# A minibinder against 5-hydroxyisourate hydrolase from Elsinoe

A tryptophan in a loop marks one end of the binding site on 5-hydroxyisourate hydrolase from Elsinoe, just ahead of the enzyme's C-terminal strand. The starting design, a 92-residue minibinder, paired its own first strand with that strand and laid a helix alongside. All structures and effects on binding described here were estimates from structure prediction, not measurements.

Target sequence: MTSENRPFITCHVLDQTRGKPASSVPVTLQLVEPANTFDATFTAQTDDNGRVSAWTQSITPQDVVYRIQKDGAVPGTEKLKWRIVFETEKYWKGTQTESFYPEVEIKFYTDLAQTHFHVPLLLGPWGFTTYRGS

Starting design: SIDIHMEFAPNIDPKDIAKEVKDTVQHVIRDVLDDDDVEIRMHLTMHRDPDDGKLIARLDIDVKGDDDLRVRVRVRRDDNGRISVTIEIHRQ

Folding the sequences together gives this model.
């Protein structure tokens, strides 16, 4: 298999209390810098493996990046700022677990050289973790 | 290098934070470095600041695995009492 059609931005959610993927977590991804970018909000739910590998909108996050580049709107830092929000309280309510955070928000940068970015979330009812290896 | 960011609710027991940090470091090392044989020793100390009475926690981490690892840990508490932990792990 030589074809790699990985989405530009993916994520996954692991339930730390059960050691299992967290499925059916609603996720919203939004470009926040440059500001006021049209059609730059994306939604999905995590699958049975706790992953989002495709967003529900017809335009993709990568399409938005291409449009920004074509329109000359790339920030001087050559980094784009994103916000990803996991609606984690809905997940915990489905497991009859009380949680502290109603949602988890992670802001992160993408650069123009890389073609794939992954946002892992390790989720507990009273804490959360994200990480990146390089 | 590996960068880990953790957040915890206010008033969580420090021993629960220490356990979660240990478990998370092991998980991330396995996921990123594919190293199943790491031993992590953590020592948590706590005291109250004599000036303002705030609880101060220090977390000392030793990681032994297939390679030498350098770990830097930063713990901060915000105005709402939430705890954030930043961990940087470097292979030497």
């Amino acid at each position: 298999m030589t074809s790699e059609n990985r989405p530009f931005i993916t994520c996954h959610v692991l339930d730390q209390t059960r050691g299992k993927p967290a499925s059916s977590v609603p996720v919203t991804l939004q470009l926040v810098e440059p500001a006021n970018t049209f059609d730059a909000t994306f939604t999905a739910q995590t699958d049975d493996n706790g992953r989002v590998s495709a967003w529900t909108q017809s335009i993709t996050p990568q399409d938005v990046v291409y449009r920004i580049q074509k329109d000359g709107a790339v920030p001087g830092t050559e980094k784009l700022k994103w916000r990803i929000v996991f609606e984690t309280e809905k997940y915990w309510k489905g497991t009859q677990t009380e949680s502290f955070y109603p949602e988890v928000e992670i802001k992160f940068y993408t650069d123009l050289a890389q073609t794939h970015f992954h946002v892992p979330l390790l989720l507990g009812p009273w804490g959360f973790t994200t990480y990146r290896g390089s | 290098s590996i960068d880990i960011h953790m957040e915890f609710a206010p008033n969580i027991d420090p021993k629960d934070i220490a356990k979660e940090v240990k478990d998370t470091v092991q998980h991330v090392i396995r996921d990123v470095l594919d190293d199943d044989d790491v031993e992590i020793r953590m020592h948590l100390t706590m005291h109250r600041d004599p000036d303002d009475g705030k609880l101060i926690a220090r977390l000392d981490i030793d990681v032994k695995g297939d390679d030498d690892l350098r770990v830097r840990v930063r713990v901060r508490r915000d105005d709402n009492g939430r705890i954030s932990v930043t961990i940087e792990i470097h292979r030497q």

Every mutation was made in the binder, and each mutant was compared with the current lead, initially the starting design.

## The paired strand and the helix beside it

The first mutant changed isoleucine 4 to proline, replacing a strand residue that lay against the target's Tyr131. Predicted affinity fell. Pro4 still touched Tyr131, but the binder's Ser1 and Asp3 lost their hydrogen bonds to the target's Ser134 and Arg132. Proline lacks a backbone NH and fits poorly into strands, so it probably loosened the pairing.

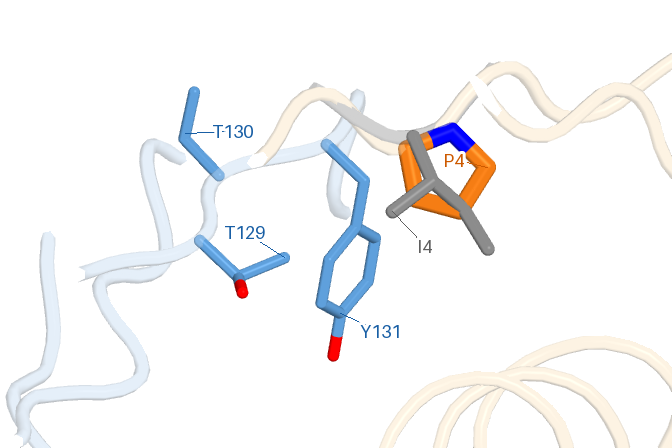
Isoleucine 4 to proline near the target's Thr129, Thr130 and Tyr131, with the old side chain gray, the new one orange and target residues blue. The close-ups each come from a single predicted structure, whose polar contacts are dashed; the discussion ignores those that don't recur across predictions.

Further along the strand, phenylalanine 8 to aspartate altered a residue whose backbone hydrogen-bonded to the target's Tyr101. The mutant was predicted to bind far more weakly, and no reliable complex emerged. A charge was presumably hard to accommodate in these aromatic surroundings.

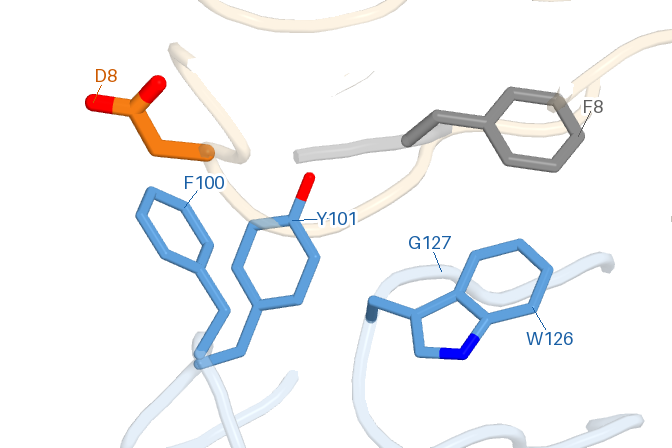
Phenylalanine 8 to aspartate, overlaid on the earlier pose, with the target's Phe100, Tyr101, Trp126 and Gly127.

In the helix, glutamate 20 to asparagine was combined with histidine 27 to tyrosine. Glu20 had grazed the target's Gln16, while His27 rested on its Leu122 and Tyr131. Predicted affinity was essentially unchanged. Asn20 remained peripheral, and Tyr27 additionally reached the target's Leu14, suggesting that there was room for a larger ring but little to gain.

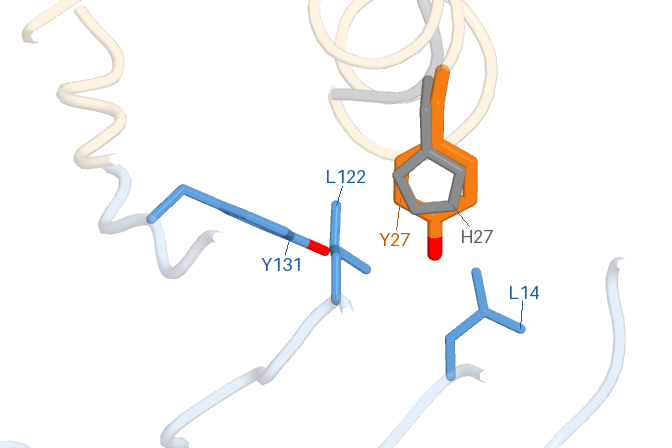
Histidine 27 to tyrosine beside the target's Leu14, Leu122 and Tyr131.

At the N-terminus, serine 1 to glycine accompanied isoleucine 2 to tyrosine. Ser1 had hydrogen-bonded to the target's Ser134, and Ile2 had only brushed Arg132 and Gly133. Together the mutations were predicted to weaken binding. Gly1 kept the backbone pairing and Tyr2 settled against the target's Tyr131, Arg132 and Gly133, but the binder's Thr24 and His27 lost their packing. The new ring may have gained its contacts at the helix's expense.

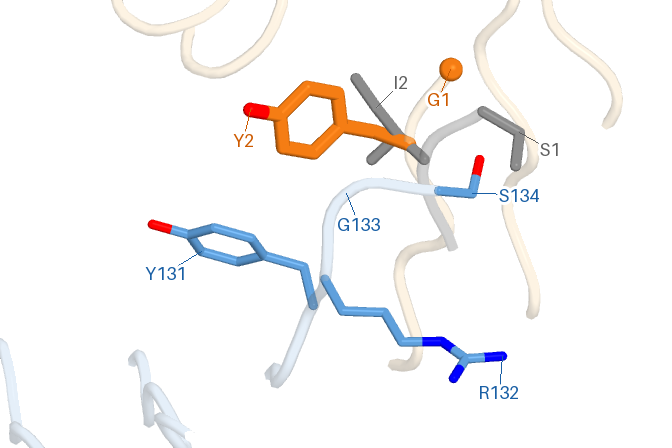
Serine 1 to glycine and isoleucine 2 to tyrosine, with the target's Tyr131, Arg132, Gly133 and Ser134.

Isoleucine 4 to threonine and valine 28 to alanine changed residues that met the target's Tyr131 from the strand and helix, respectively. This mutant ranked far worse and could not be placed with confidence. Both mutations removed nonpolar bulk, which plausibly left the tyrosine without a snug pocket.

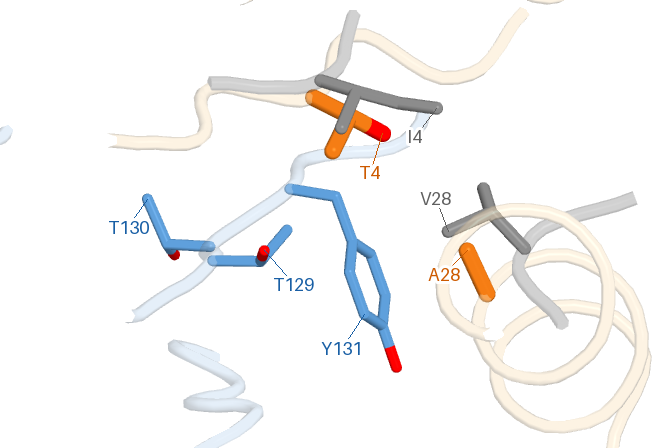
Isoleucine 4 to threonine and valine 28 to alanine near the target's Thr129, Thr130 and Tyr131.

## The strand and the loop that follows it

Glutamate 7 to arginine was tested with alanine 9 to leucine. Glu7 had paired with and leaned on the target's Phe128. Ala9, in the loop, had nestled against Phe100 and Trp126, with backbone hydrogen bonds to Tyr101 and Trp126. Predicted affinity dropped steeply, leaving no dependable binding mode. Leucine may have been too large for alanine's niche, although the charge reversal could also have been responsible.

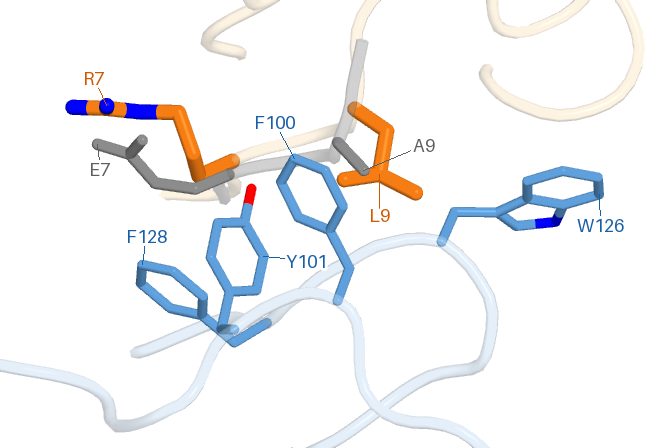
Glutamate 7 to arginine and alanine 9 to leucine among the target's Phe100, Tyr101, Trp126 and Phe128.

Another mutant joined isoleucine 4 to leucine with proline 10 to leucine, altering the contacts with the target's Tyr131 and Phe100, respectively. It was predicted to bind much more weakly, and its placement was uncertain. Leucine preserved nonpolar character, so the cause may have been a different shape at position 4 or lost rigidity in the loop.

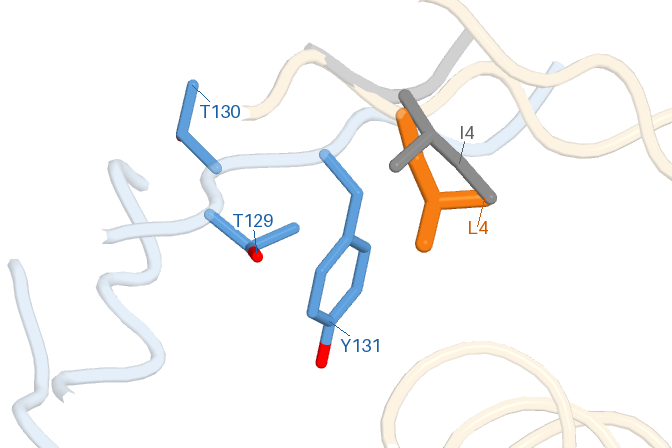
Isoleucine 4 to leucine near the target's Thr129, Thr130 and Tyr131.

Histidine 5 to serine came with proline 10 to lysine. His5 had paired through its backbone with the target's Thr130, and Pro10 had lain on Phe100. Predicted affinity was far lower, again without a credible complex. Serine can make the same backbone bonds, which cast suspicion on the loss of proline, but neither mutation was tested alone.

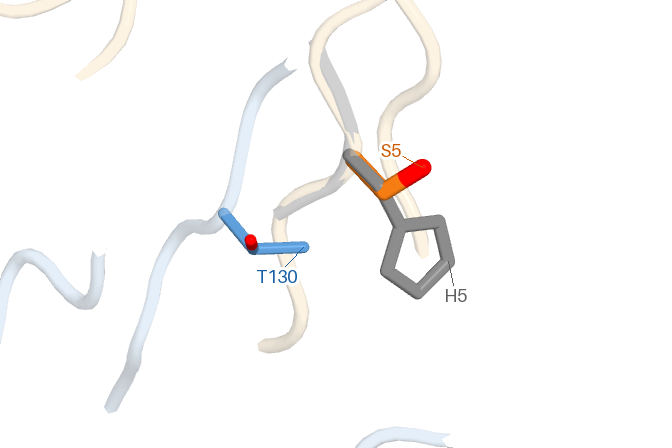
Histidine 5 to serine opposite the target's Thr130.

Isoleucine 2 to lysine and isoleucine 4 to valine replaced a light contact with the target's Arg132 and Gly133 and a firmer one with Tyr131. The pair was predicted to weaken binding greatly, and the binder had no well-defined position. Lysine may have been repelled by Arg132, or valine may have underfilled the space beside Tyr131.

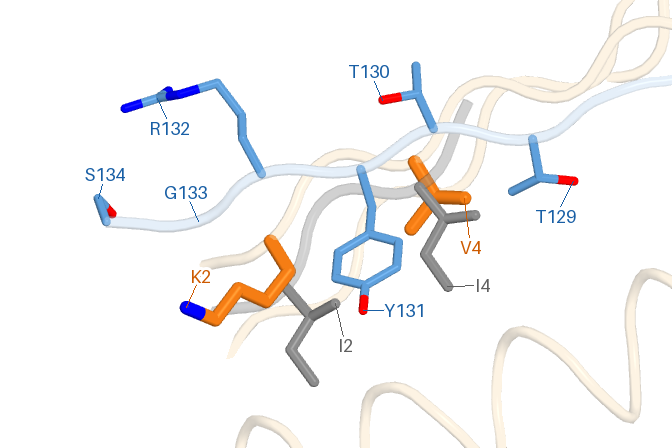
Isoleucine 2 to lysine and isoleucine 4 to valine along the target's Thr129 to Ser134.

Glutamate 7 to leucine, at the contact with the target's Phe128, was paired with isoleucine 12 to valine, in a loop residue that skimmed Trp126. The mutant ranked worse. Leu7 kept the interactions with Phe128 and added packing on Tyr101, while Val12 stayed marginal. These contacts did not explain the decline.

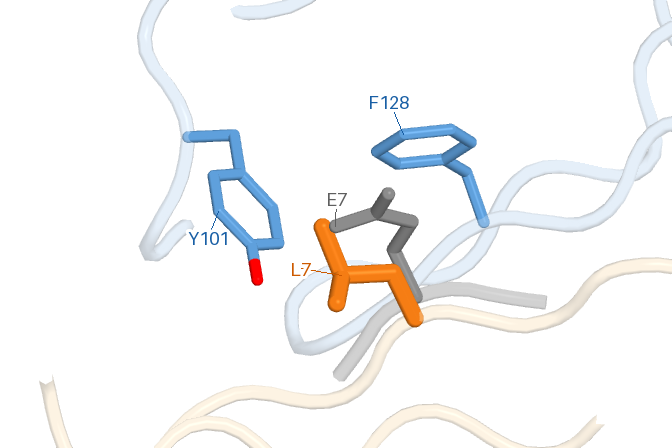
Glutamate 7 to leucine beside the target's Tyr101 and Phe128.

## The second strand and the flanks of the interface

Histidine 43 to aspartate changed a residue in the binder's second strand that had no persistent contact with the target. Predicted affinity rose sharply, and this mutant became the current lead. Asp43 made no lasting contact either, and the binder's His27 lost its packing on the target's Tyr131. The contacts offered no explanation, though an effect on the binder's fold or overall charge was conceivable.

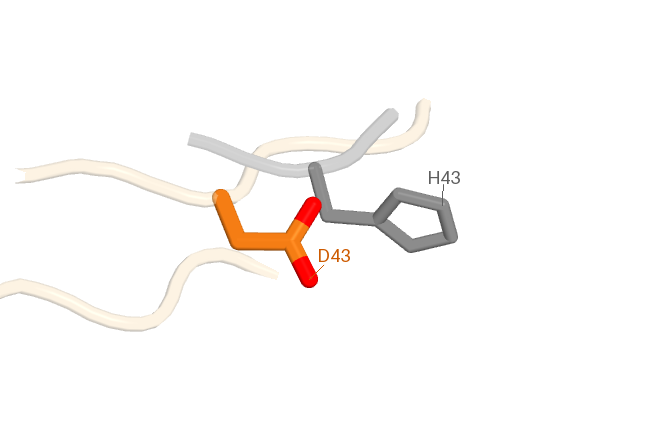
Histidine 43 to aspartate, with the old binder overlaid on the new pose and no target residue near enough to draw.

With Asp43 in place, valine 32 to phenylalanine was combined with arginine 82 to histidine. Val32, in the helix, had rested on the target's Tyr131 and Gly133, while Arg82, in the fifth strand, had grazed Phe100 and Tyr101. The mutant was predicted to bind far more weakly. His82 hydrogen-bonded to and packed against Tyr101, but Phe32 had no stable target contact, and the binder's Glu20 lost a hydrogen bond to the target's Gln16. Phenylalanine was perhaps too bulky for valine's place.

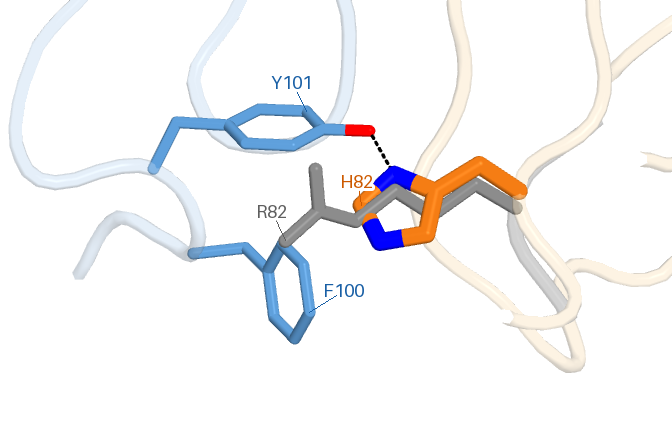
Arginine 82 to histidine near the target's Phe100 and Tyr101.

Histidine 5 to asparagine and threonine 24 to tryptophan came next. His5 had paired with the target's Thr130, and Thr24 had hydrogen-bonded to Gln16 and touched Thr129. Predicted affinity fell a long way. Asn5 retained the pairing, and Trp24 kept the hydrogen bond while spreading over the target's Gln16, Leu122, Gly127, Phe128 and Thr129. The binder's Glu7 also reached Tyr101. The wider contact may have reflected crowding between helix and target, although Asn5 could have contributed to the loss.

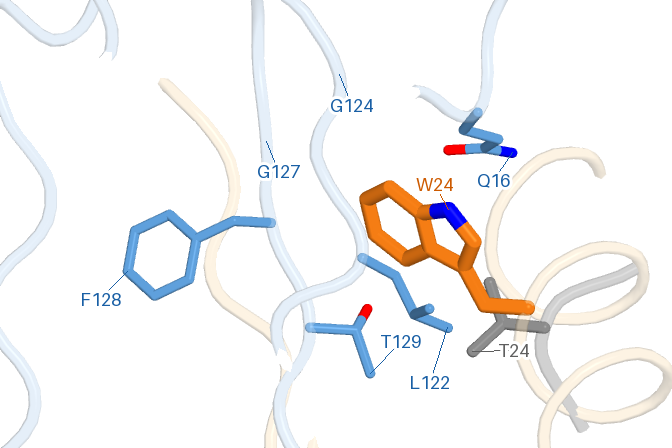
Threonine 24 to tryptophan amid the target's Gln16, Leu122, Gly124, Gly127, Phe128 and Thr129.

Phenylalanine 8 to isoleucine was tried with threonine 24 to serine. In the current lead, Phe8 lay on the target's Trp126 and made a backbone hydrogen bond to Tyr101, while Thr24 met Gln16 and Thr129. This mutant was predicted to bind more tightly, and both mutations were carried forward. Ile8 stayed on Trp126, though without the bond to Tyr101 in this model, and Ser24 hydrogen-bonded to both Gln16 and Thr129. Elsewhere, the binder's Asp3 formed a salt bridge with Arg132, its Asp16 reached Trp126 and its His27 reached Leu14, while its Glu20 lost the bond to Gln16. The smaller side chains may have let the helix settle closer.

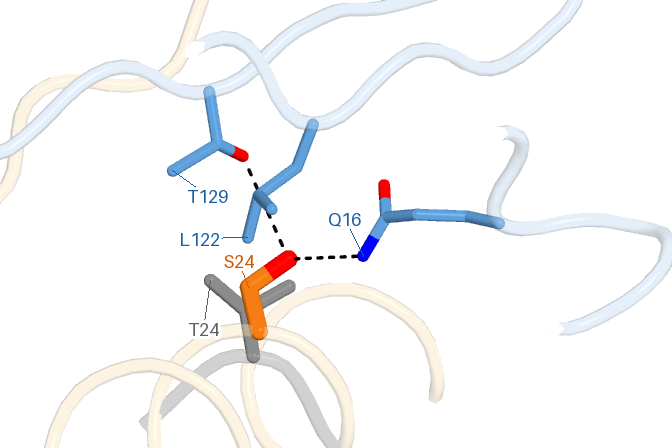
Threonine 24 to serine with the target's Gln16, Leu122 and Thr129.

Glutamate 7 to glutamine and arginine 82 to asparagine then replaced the partner of the target's Phe128 and a residue at the fringe of Tyr101. Predicted affinity was higher, making this the current lead. Gln7 kept its hold on Phe128 and also touched Tyr101, against which Asn82 packed and formed a hydrogen bond. Neutral amides probably suited this aromatic patch better than charges did, although their separate contributions were unknown.

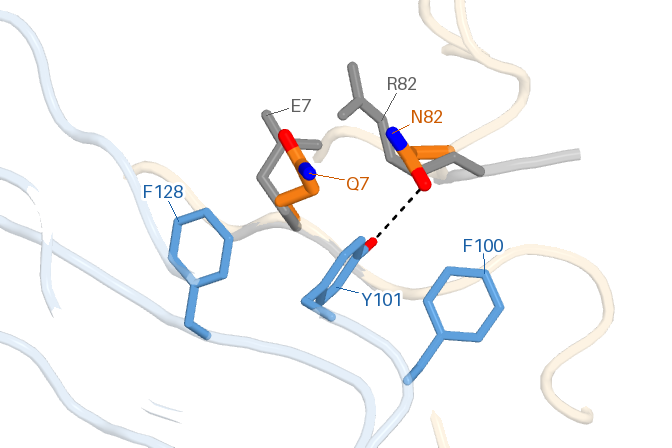
Glutamate 7 to glutamine and arginine 82 to asparagine around the target's Phe100, Tyr101 and Phe128.

## The helix face and the ends of the paired strand

Valine 28 to isoleucine enlarged a helix residue bearing on the target's Tyr131. The mutant ranked about the same and was not retained. Ile28 also reached the target's Leu122, but the binder's Ser24 lost its interactions with Thr129, and its His27 came off Tyr131. The gain and losses may have cancelled.

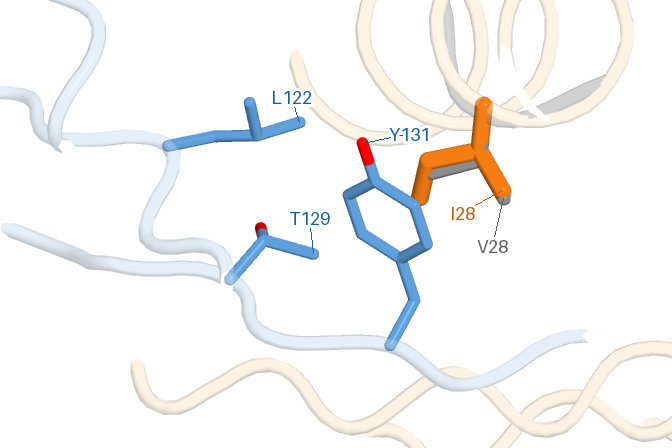
Valine 28 to isoleucine near the target's Leu122, Thr129 and Tyr131.

Serine 1 to glycine was then made alone, at the residue hydrogen-bonded to the target's Ser134. Predicted affinity held steady, and the current lead stayed. Gly1 preserved the backbone pairing, so the serine hydroxyl appeared dispensable. This also pointed to Tyr2 as the likelier cause of the earlier N-terminal loss.

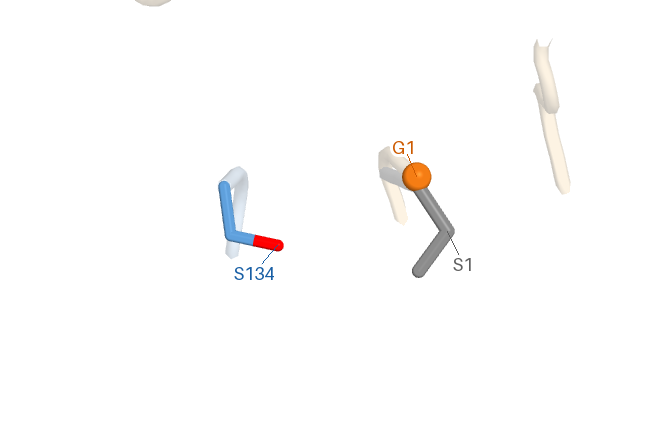
Serine 1 to glycine opposite the target's Ser134.

Glutamine 7 to asparagine was combined with glutamate 20 to proline. Gln7 had spanned the target's Tyr101 and Phe128, and Glu20 now lay on Trp126. The combination was predicted to weaken binding. Asn7 held Phe128 but fell short of Tyr101, while Pro20 still touched Trp126. The binder's His5 and Ala9 gained packing on Thr130 and Tyr101, respectively, but its Ala9 and Asp16 no longer packed against Trp126. Either the shorter amide or a proline-distorted helix could have been responsible.

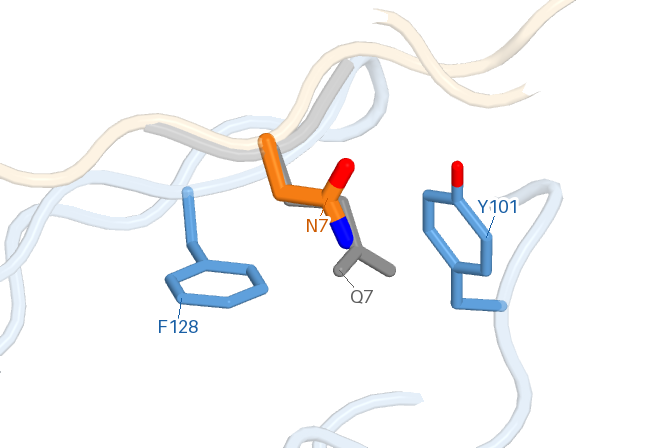
Glutamine 7 to asparagine beside the target's Tyr101 and Phe128.

Serine 1 to glycine, at the Ser134 contact, was also paired with lysine 64 to asparagine, in a loop with no regular target contact. Predicted affinity was about the same, and the mutant was not kept. Gly1 now only brushed the target's Arg132, Gly133 and Ser134, and Asn64 stayed out of the interface. The terminal pairing itself therefore seemed to matter little.

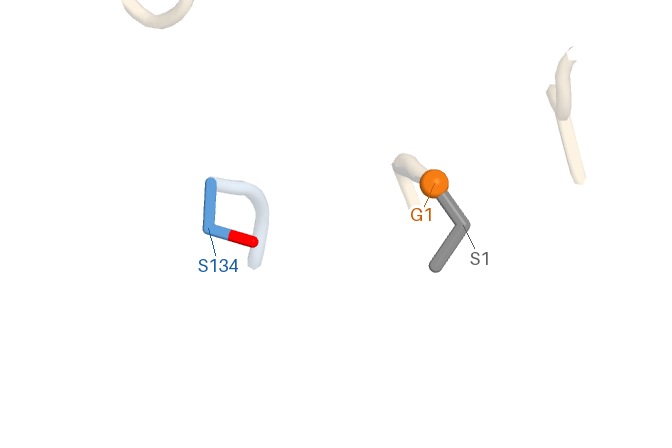
Serine 1 to glycine near the target's Ser134.

## The resulting interface

The best design carried glutamate 7 to glutamine, phenylalanine 8 to isoleucine, threonine 24 to serine, histidine 43 to aspartate and arginine 82 to asparagine. It was predicted to bind far more tightly than the starting design, with a confidently modelled interface that included the backbone bond from Ile8 to the target's Tyr101.

Final design: SIDIHMQIAPNIDPKDIAKEVKDSVQHVIRDVLDDDDVEIRMDLTMHRDPDDGKLIARLDIDVKGDDDLRVRVRVRRDDNGNISVTIEIHRQ

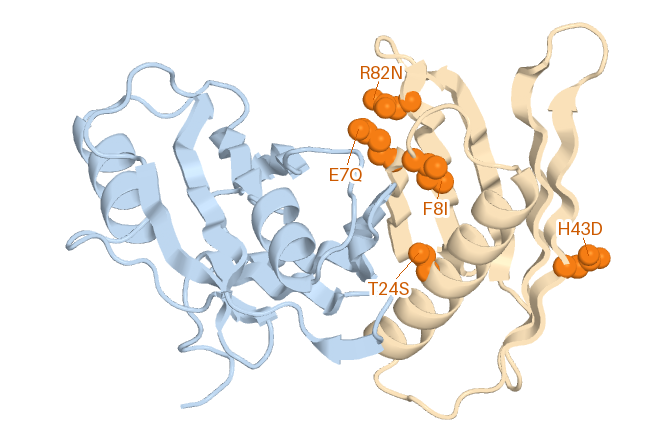
The final complex, with the target pale blue, the binder pale orange and side chains that differ from the start shown as orange spheres.

The predictions favored an unbroken binder strand, with positions 3, 5, 7 and 9 pairing with the target's Arg132, Thr130, Phe128 and Trp126. Around the target's Tyr131, they favored medium-sized nonpolar residues at binder positions 4, 28 and 32, with Asp31 supplying a hydrogen bond. Every mutant that replaced Ile4 ranked worse, though only proline was tested alone.

At the target's Phe100 and Trp126, the preferred binder residues were a nonpolar Ile8, a small Ala9 and a rigid Pro10. Neutral amides at binder positions 7 and 82 suited Tyr101, and a small hydroxyl side chain at 24 suited Gln16 and Thr129. Asp43 was strongly favored for reasons the contacts did not reveal, while positions 1, 27 and 64 appeared tolerant.

The predictions argued against proline at position 4 and aspartate at 8. Less certainly, because the mutations came in pairs, they argued against replacing Pro10 or adding bulk at 2, 9, 24 or 32. Extra contacts alone were a poor guide to predicted affinity.